# Swaps in a nanobody against a ribosome recycling factor domain

The target is a ribosome recycling factor domain-containing protein from Bacteroidota.

Target sequence: MELNKAIVNANLGFSPMDNGEMLIINIPPLTEERRIELVKRSKAEAENCRVSIRIARKDANDEVKSFGKDGLPEDSVKDAEDAVQKLTDKYIAKADSILKDKENDIMKV

Starting nanobody, numbered sequentially: QVQLQESGGGLVQAGGSLRLSCAASGSIAGALSSTWYRQAPGKQREWVATMFRNGKIYYASSVEGRFTLSRDNAKNTVYLQMNSLKPEDTAVYYCNLGLRGTRYWGQGTQVTVSS

All structures and outcomes here come from computation, not from measurement.

## Leucine 32 to valine, asparagine 54 to serine

In the binder, Leu32 of CDR1 rests on target Ala60 and Glu63, while Asn54 of CDR2 only grazes target Ala83. The variant is predicted to bind more strongly than the starting design and becomes the template for further swaps.

Val32 keeps both contacts, and Ser54 settles against Ala83. Binder Lys56 also reaches Ala83, Tyr58 gains a hydrogen bond to target Asp79, and Ser33 replaces Arg103 in packing against Glu63. The smaller side chains may let the loops sit closer to the target's helices.

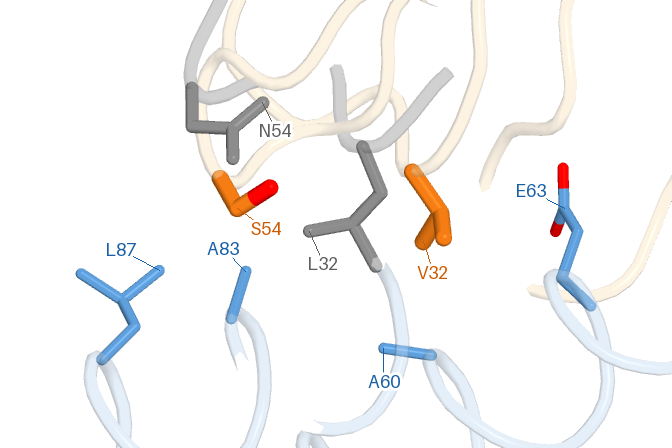
Leucine 32 to valine and asparagine 54 to serine, with old side chains gray, new ones orange, and target Ala60, Glu63, Ala83 and Leu87 blue. In every panel, a dashed line is a polar contact in that particular model; some don't hold up in repeat predictions, and the text doesn't count them.

## Valine 32 to phenylalanine, arginine 103 to lysine

Binder Val32 touches target Ala60 and Glu63; Arg103, in CDR3, hydrogen-bonds to target Ser66 and lies against Phe67. The predicted binding verdict is unfavorable, and the template stays. No reliable complex emerges, but phenylalanine may crowd the helix, and lysine lacks arginine's broad hydrogen-bonding group.

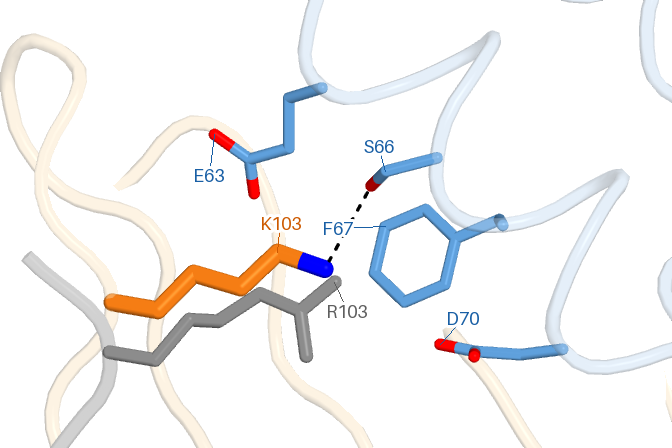
Arginine 103 to lysine, with target Glu63, Ser66, Phe67 and Asp70.

## Threonine 50 to serine, tyrosine 58 to methionine

In the binder's CDR2, Thr50 meets target Phe67. Tyr58 covers target Leu72, Ser76 and Ala80, hydrogen-bonding to Asp79 and the Ala80 backbone. This pair is a predicted loser by a wide margin. Its placement is uncertain, though methionine cannot supply tyrosine's hydroxyl, and serine gives up a methyl group.

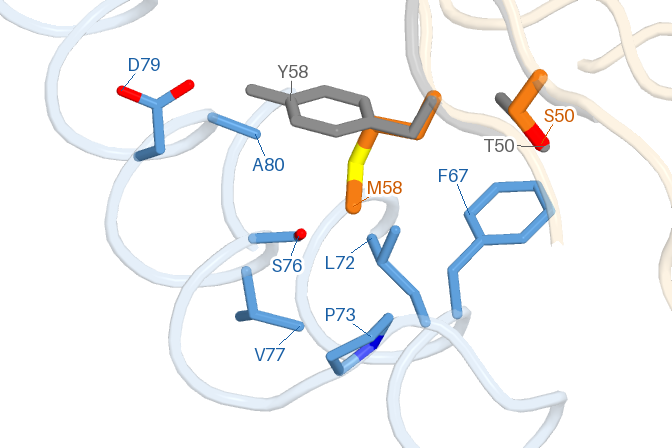
Tyrosine 58 to methionine and threonine 50 to serine, overlaid on the template's pose near target Phe67, Leu72 and Asp79.

## Tyrosine 58 to arginine, arginine 103 to tyrosine

Binder Tyr58 bonds to target Asp79, and binder Arg103 to target Ser66. Judged against the template, the variant's modelled hold is far looser, with no dependable geometry. Arginine could in principle pair with Asp79, but charge may be a poor substitute for a fitted ring.

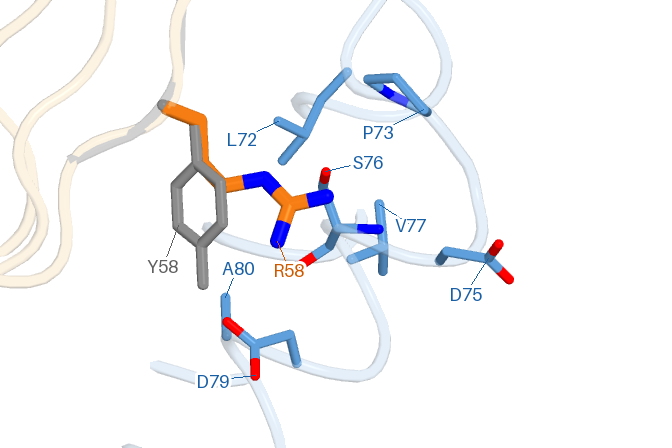
Tyrosine 58 to arginine, overlaid on the template's pose near target Leu72, Asp75 and Asp79.

## Threonine 35 to glycine, tyrosine 58 to asparagine

Thr35, in the binder's CDR1, touches target Phe67, while Tyr58 spans target Leu72 and Ala80. Against the template, this design likely loses heavily on binding. Its contacts are unresolved; both swaps remove packing surface, and asparagine is probably too short to reach tyrosine's partners.

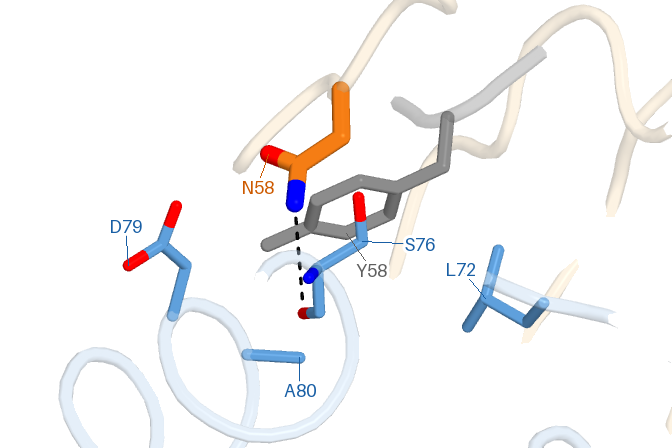
Tyrosine 58 to asparagine, with target Leu72, Ser76, Asp79 and Ala80.

## Valine 32 to phenylalanine, glycine 98 to tyrosine

Binder Val32 sits on target Ala60 and Glu63, and Gly98 of CDR3 just brushes that glutamate. In this variant, the computed hold is much weaker, and no clear docking emerges. Phe32 now features in two losses, suggesting limited room there, although neither design isolates it.

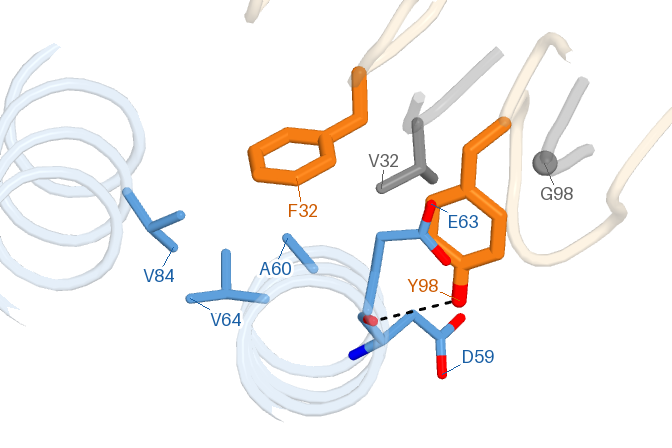
Valine 32 to phenylalanine and glycine 98 to tyrosine, with target Asp59, Ala60 and Glu63.

## Threonine 50 to valine, tyrosine 58 to leucine

Binder Thr50 adjoins target Phe67, and Tyr58 bonds to target Asp79 and Ala80. The variant is expected to bind less strongly than the template. Its orientation is unsettled, but both swaps remove a hydroxyl, so hydrophobic surface alone seems insufficient.

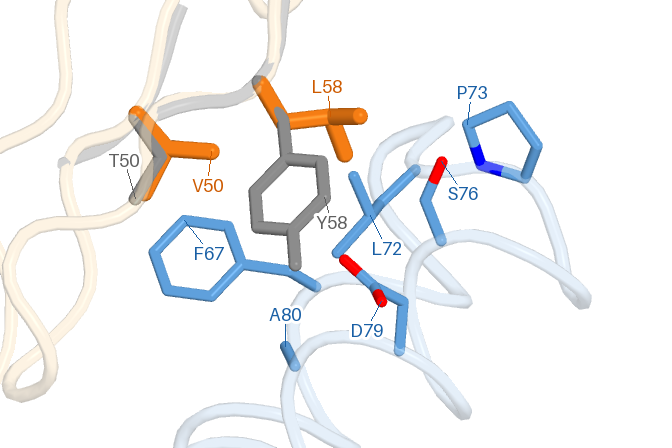
Tyrosine 58 to leucine and threonine 50 to valine, overlaid on the template's pose near target Phe67, Leu72 and Asp79.

## Phenylalanine 52 to serine, arginine 103 to threonine

Phe52, in the binder's CDR2, nestles among target Val64, Phe67, Leu72 and Ala80; Arg103 reaches target Ser66 and Phe67. The computed verdict is strongly unfavorable. No trustworthy structure results, but serine would probably leave that hydrophobic patch uncovered, and threonine lacks arginine's reach.

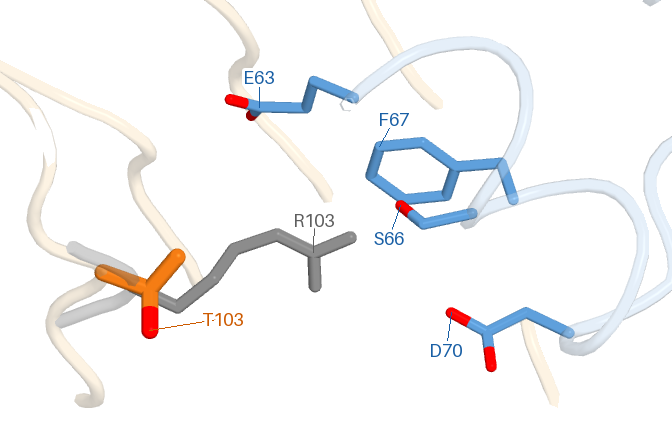
Arginine 103 to threonine, overlaid on the template's pose near target Ser66 and Phe67.

## Lysine 56 to asparagine, tyrosine 58 to phenylalanine

Both binder residues engage target Asp79, Lys56 through a salt bridge and Tyr58 through a hydrogen bond. The prediction makes this pair a heavy loser, without a settled binding mode. The ring survives, so the likely cost is the lost charge, the lost hydroxyl or both.

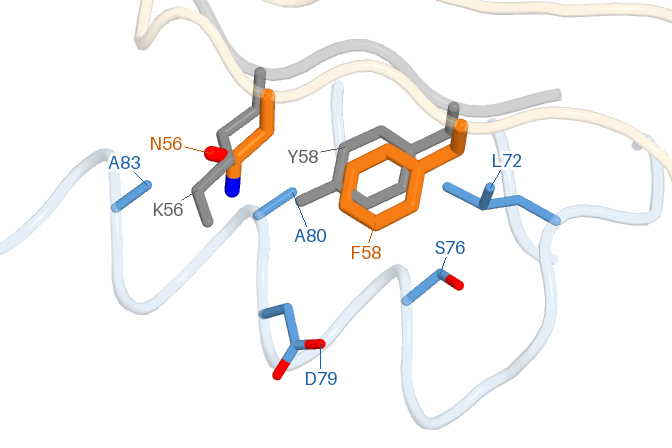
Tyrosine 58 to phenylalanine and lysine 56 to asparagine, with target Asp79, Ala80 and Ala83.

## Serine 33 to glycine, phenylalanine 52 to tryptophan

Binder Ser33 hydrogen-bonds to target Glu63 and touches Phe67, part of the patch under binder Phe52. The variant's predicted hold is looser than the template's. Its contacts cannot be assigned, but glycine forfeits the hydroxyl and tryptophan may be too large.

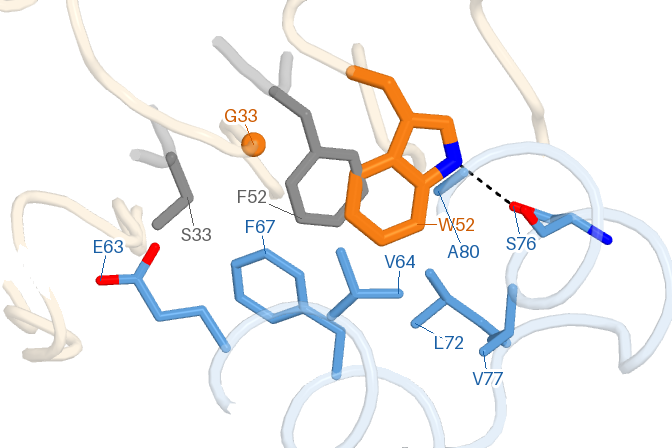
Phenylalanine 52 to tryptophan and serine 33 to glycine, with target Glu63, Val64, Phe67 and Leu72.

## Threonine 35 to serine, tyrosine 58 to arginine

Binder Thr35 contacts target Phe67, and Tyr58 lies across target Leu72, Ser76 and Ala80. This design likely loses to the template by a large margin and cannot be placed reliably. A second loss with Arg58 points toward the missing tyrosine.

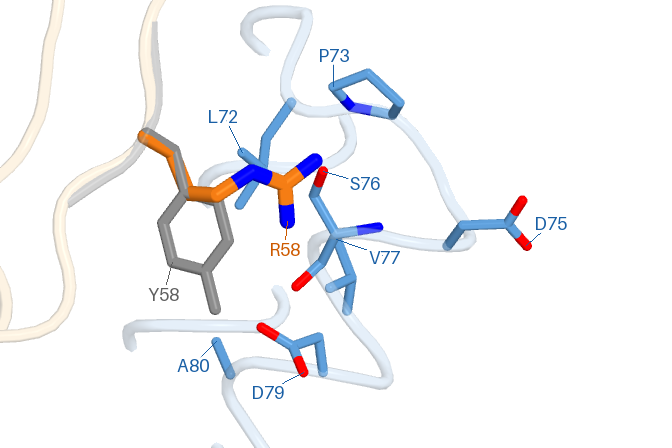
Tyrosine 58 to arginine, overlaid on the template's pose near target Leu72, Ser76 and Asp79.

## Serine 33 to histidine, serine 54 to tyrosine

Binder Ser33 meets target Glu63 and Phe67, and Ser54 meets target Ala83. The modelled hold becomes much weaker. No firm arrangement is found; either ring might push its loop away from a helix that serine approaches closely.

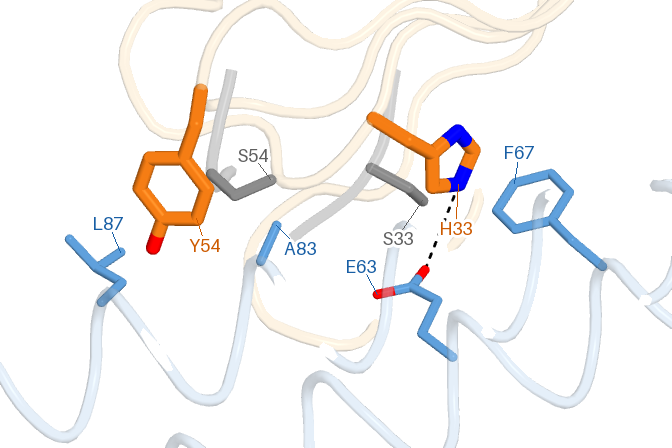
Serine 33 to histidine and serine 54 to tyrosine, with target Glu63, Phe67, Ala83 and Leu87.

## Serine 33 to arginine, tyrosine 58 to serine

Binder Ser33 and Tyr58 hydrogen-bond to target Glu63 and Asp79, respectively. The variant is predicted to bind far less strongly than the template. With the geometry in doubt, crowding at 33 and a gap at 58 are both plausible causes.

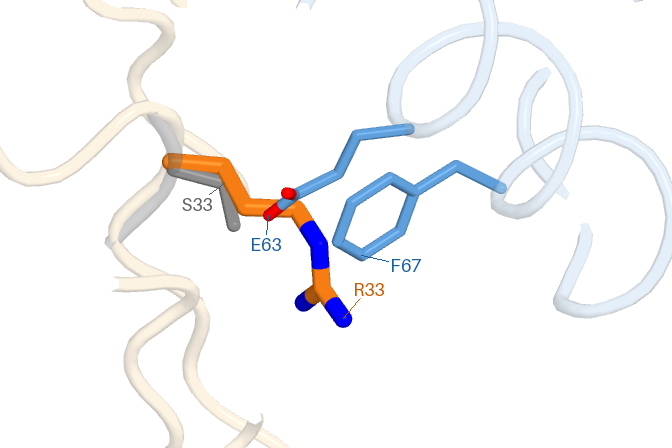
Serine 33 to arginine, overlaid on the template's pose near target Glu63 and Phe67.

## Phenylalanine 52 to glutamine, glycine 98 to aspartate

Binder Phe52 covers the hydrophobic patch, while Gly98 skims target Glu63. The predicted verdict is sharply unfavorable, and the complex is poorly defined. Glutamine probably suits the nonpolar surface badly, and aspartate may repel Glu63.

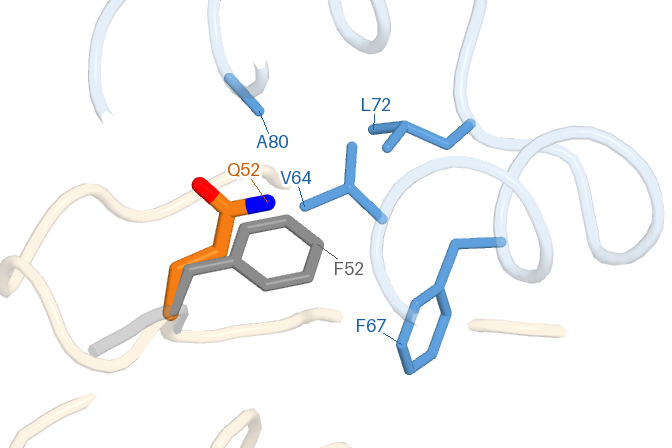
Phenylalanine 52 to glutamine, overlaid on the template's pose near target Val64, Phe67, Leu72 and Ala80.

## Phenylalanine 52 to leucine, tyrosine 58 to phenylalanine

Binder Phe52 and Tyr58 share target Leu72 and Ala80. This pair is a computed loser by a long way, yielding no credible docking. Even conservative swaps appear costly here, perhaps because leucine covers less surface and phenylalanine cannot make tyrosine's hydrogen bonds.

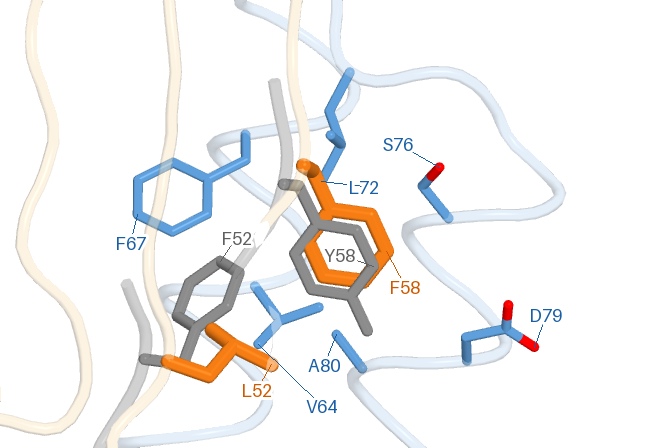
Tyrosine 58 to phenylalanine and phenylalanine 52 to leucine, with target Phe67, Leu72, Asp79 and Ala80.

## Threonine 35 to serine, leucine 99 to isoleucine

Binder Thr35 touches target Phe67; Leu99, in CDR3, has no lasting target contact. Judged against the template, the predicted hold is firmer, and this design becomes the new template.

Ser35 still touches Phe67, now joined by binder Tyr37, while Ile99 finds no steady partner. Removing a methyl group may let Tyr37 approach, but the contacts explain little. The earlier loss with Ser35 now looks more attributable to Arg58.

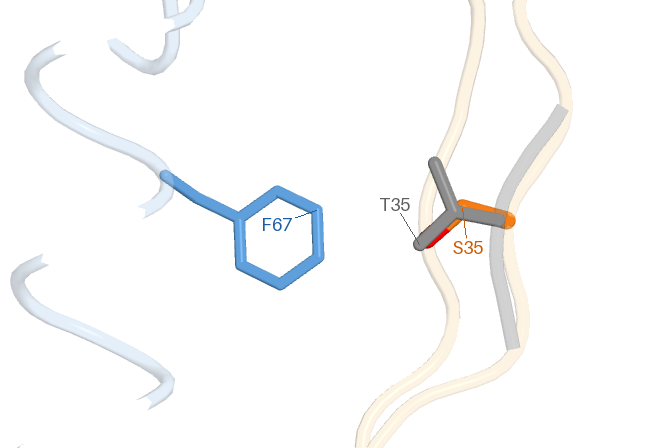
Threonine 35 to serine, with target Phe67.

## Arginine 53 to isoleucine, glycine 98 to tyrosine

Arg53, in the binder's CDR2, makes no consistent contact, and Gly98 scarcely reaches target Glu63. Against the template, this design likely wins on binding, and both swaps are kept.

Ile53 makes a hydrophobic contact with target Leu87. Tyr98 lies against target Asp59 and Glu63 and hydrogen-bonds to Asp59, while binder Arg103 leaves target Phe67. Either swap may help by extending the interface. Tyr98 is evidently tolerated here, which casts further suspicion on its earlier partner, Phe32.

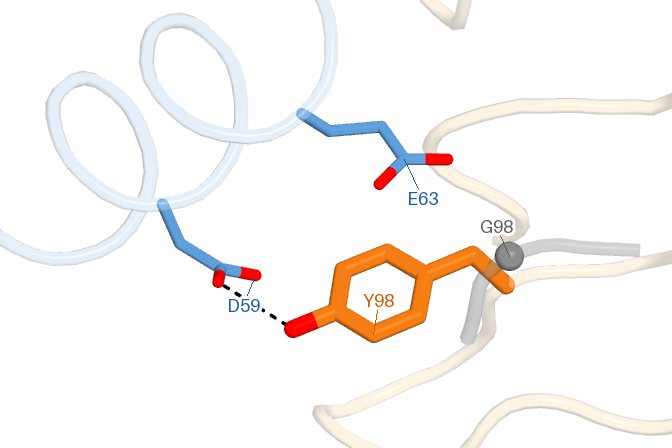
Glycine 98 to tyrosine, with target Asp59 and Glu63.

## What the target asks of a binder

This last design is the best overall, with predicted binding far better than the start's. It carries Val32, Ser35, Ile53, Ser54, Tyr98 and Ile99.

Final sequence: QVQLQESGGGLVQAGGSLRLSCAASGSIAGAVSSSWYRQAPGKQREWVATMFISGKIYYASSVEGRFTLSRDNAKNTVYLQMNSLKPEDTAVYYCNLYIRGTRYWGQGTQVTVSS

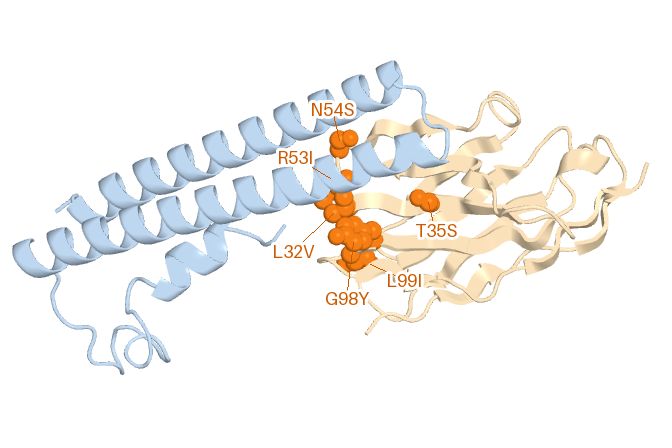
The final complex, with the target pale blue, the binder pale orange and side chains that differ from the start as orange spheres.

The predictions favor an aromatic core in the binder's CDR2: Phe52 on target Val64, Phe67, Leu72 and Ala80, and Tyr58 beside it, joining positively charged Lys56 at target Asp79. Binder Thr50 and Trp47 add packing around target Phe67, and binder Tyr37 hydrogen-bonds to target Asp70, though no swap tests framework positions 37 and 47.

Around this core, they favor compact binder residues at 32, 33 and 54, with the Ser33 hydroxyl facing target Glu63. At the edges, they favor hydrophobic Ile53 against target Leu87, Tyr98 against target Asp59, and Arg103, which forms a salt bridge with target Glu63 in the final model.

Because every swap comes paired, these individual preferences remain inferences. Still, every design that replaces binder Ser33, Thr50, Phe52, Lys56, Tyr58 or Arg103 is predicted to bind worse, as are those with a ring at 32 or 54, glycine at 35 or aspartate at 98. The predictions favor preserving the core and adding contacts at its rim.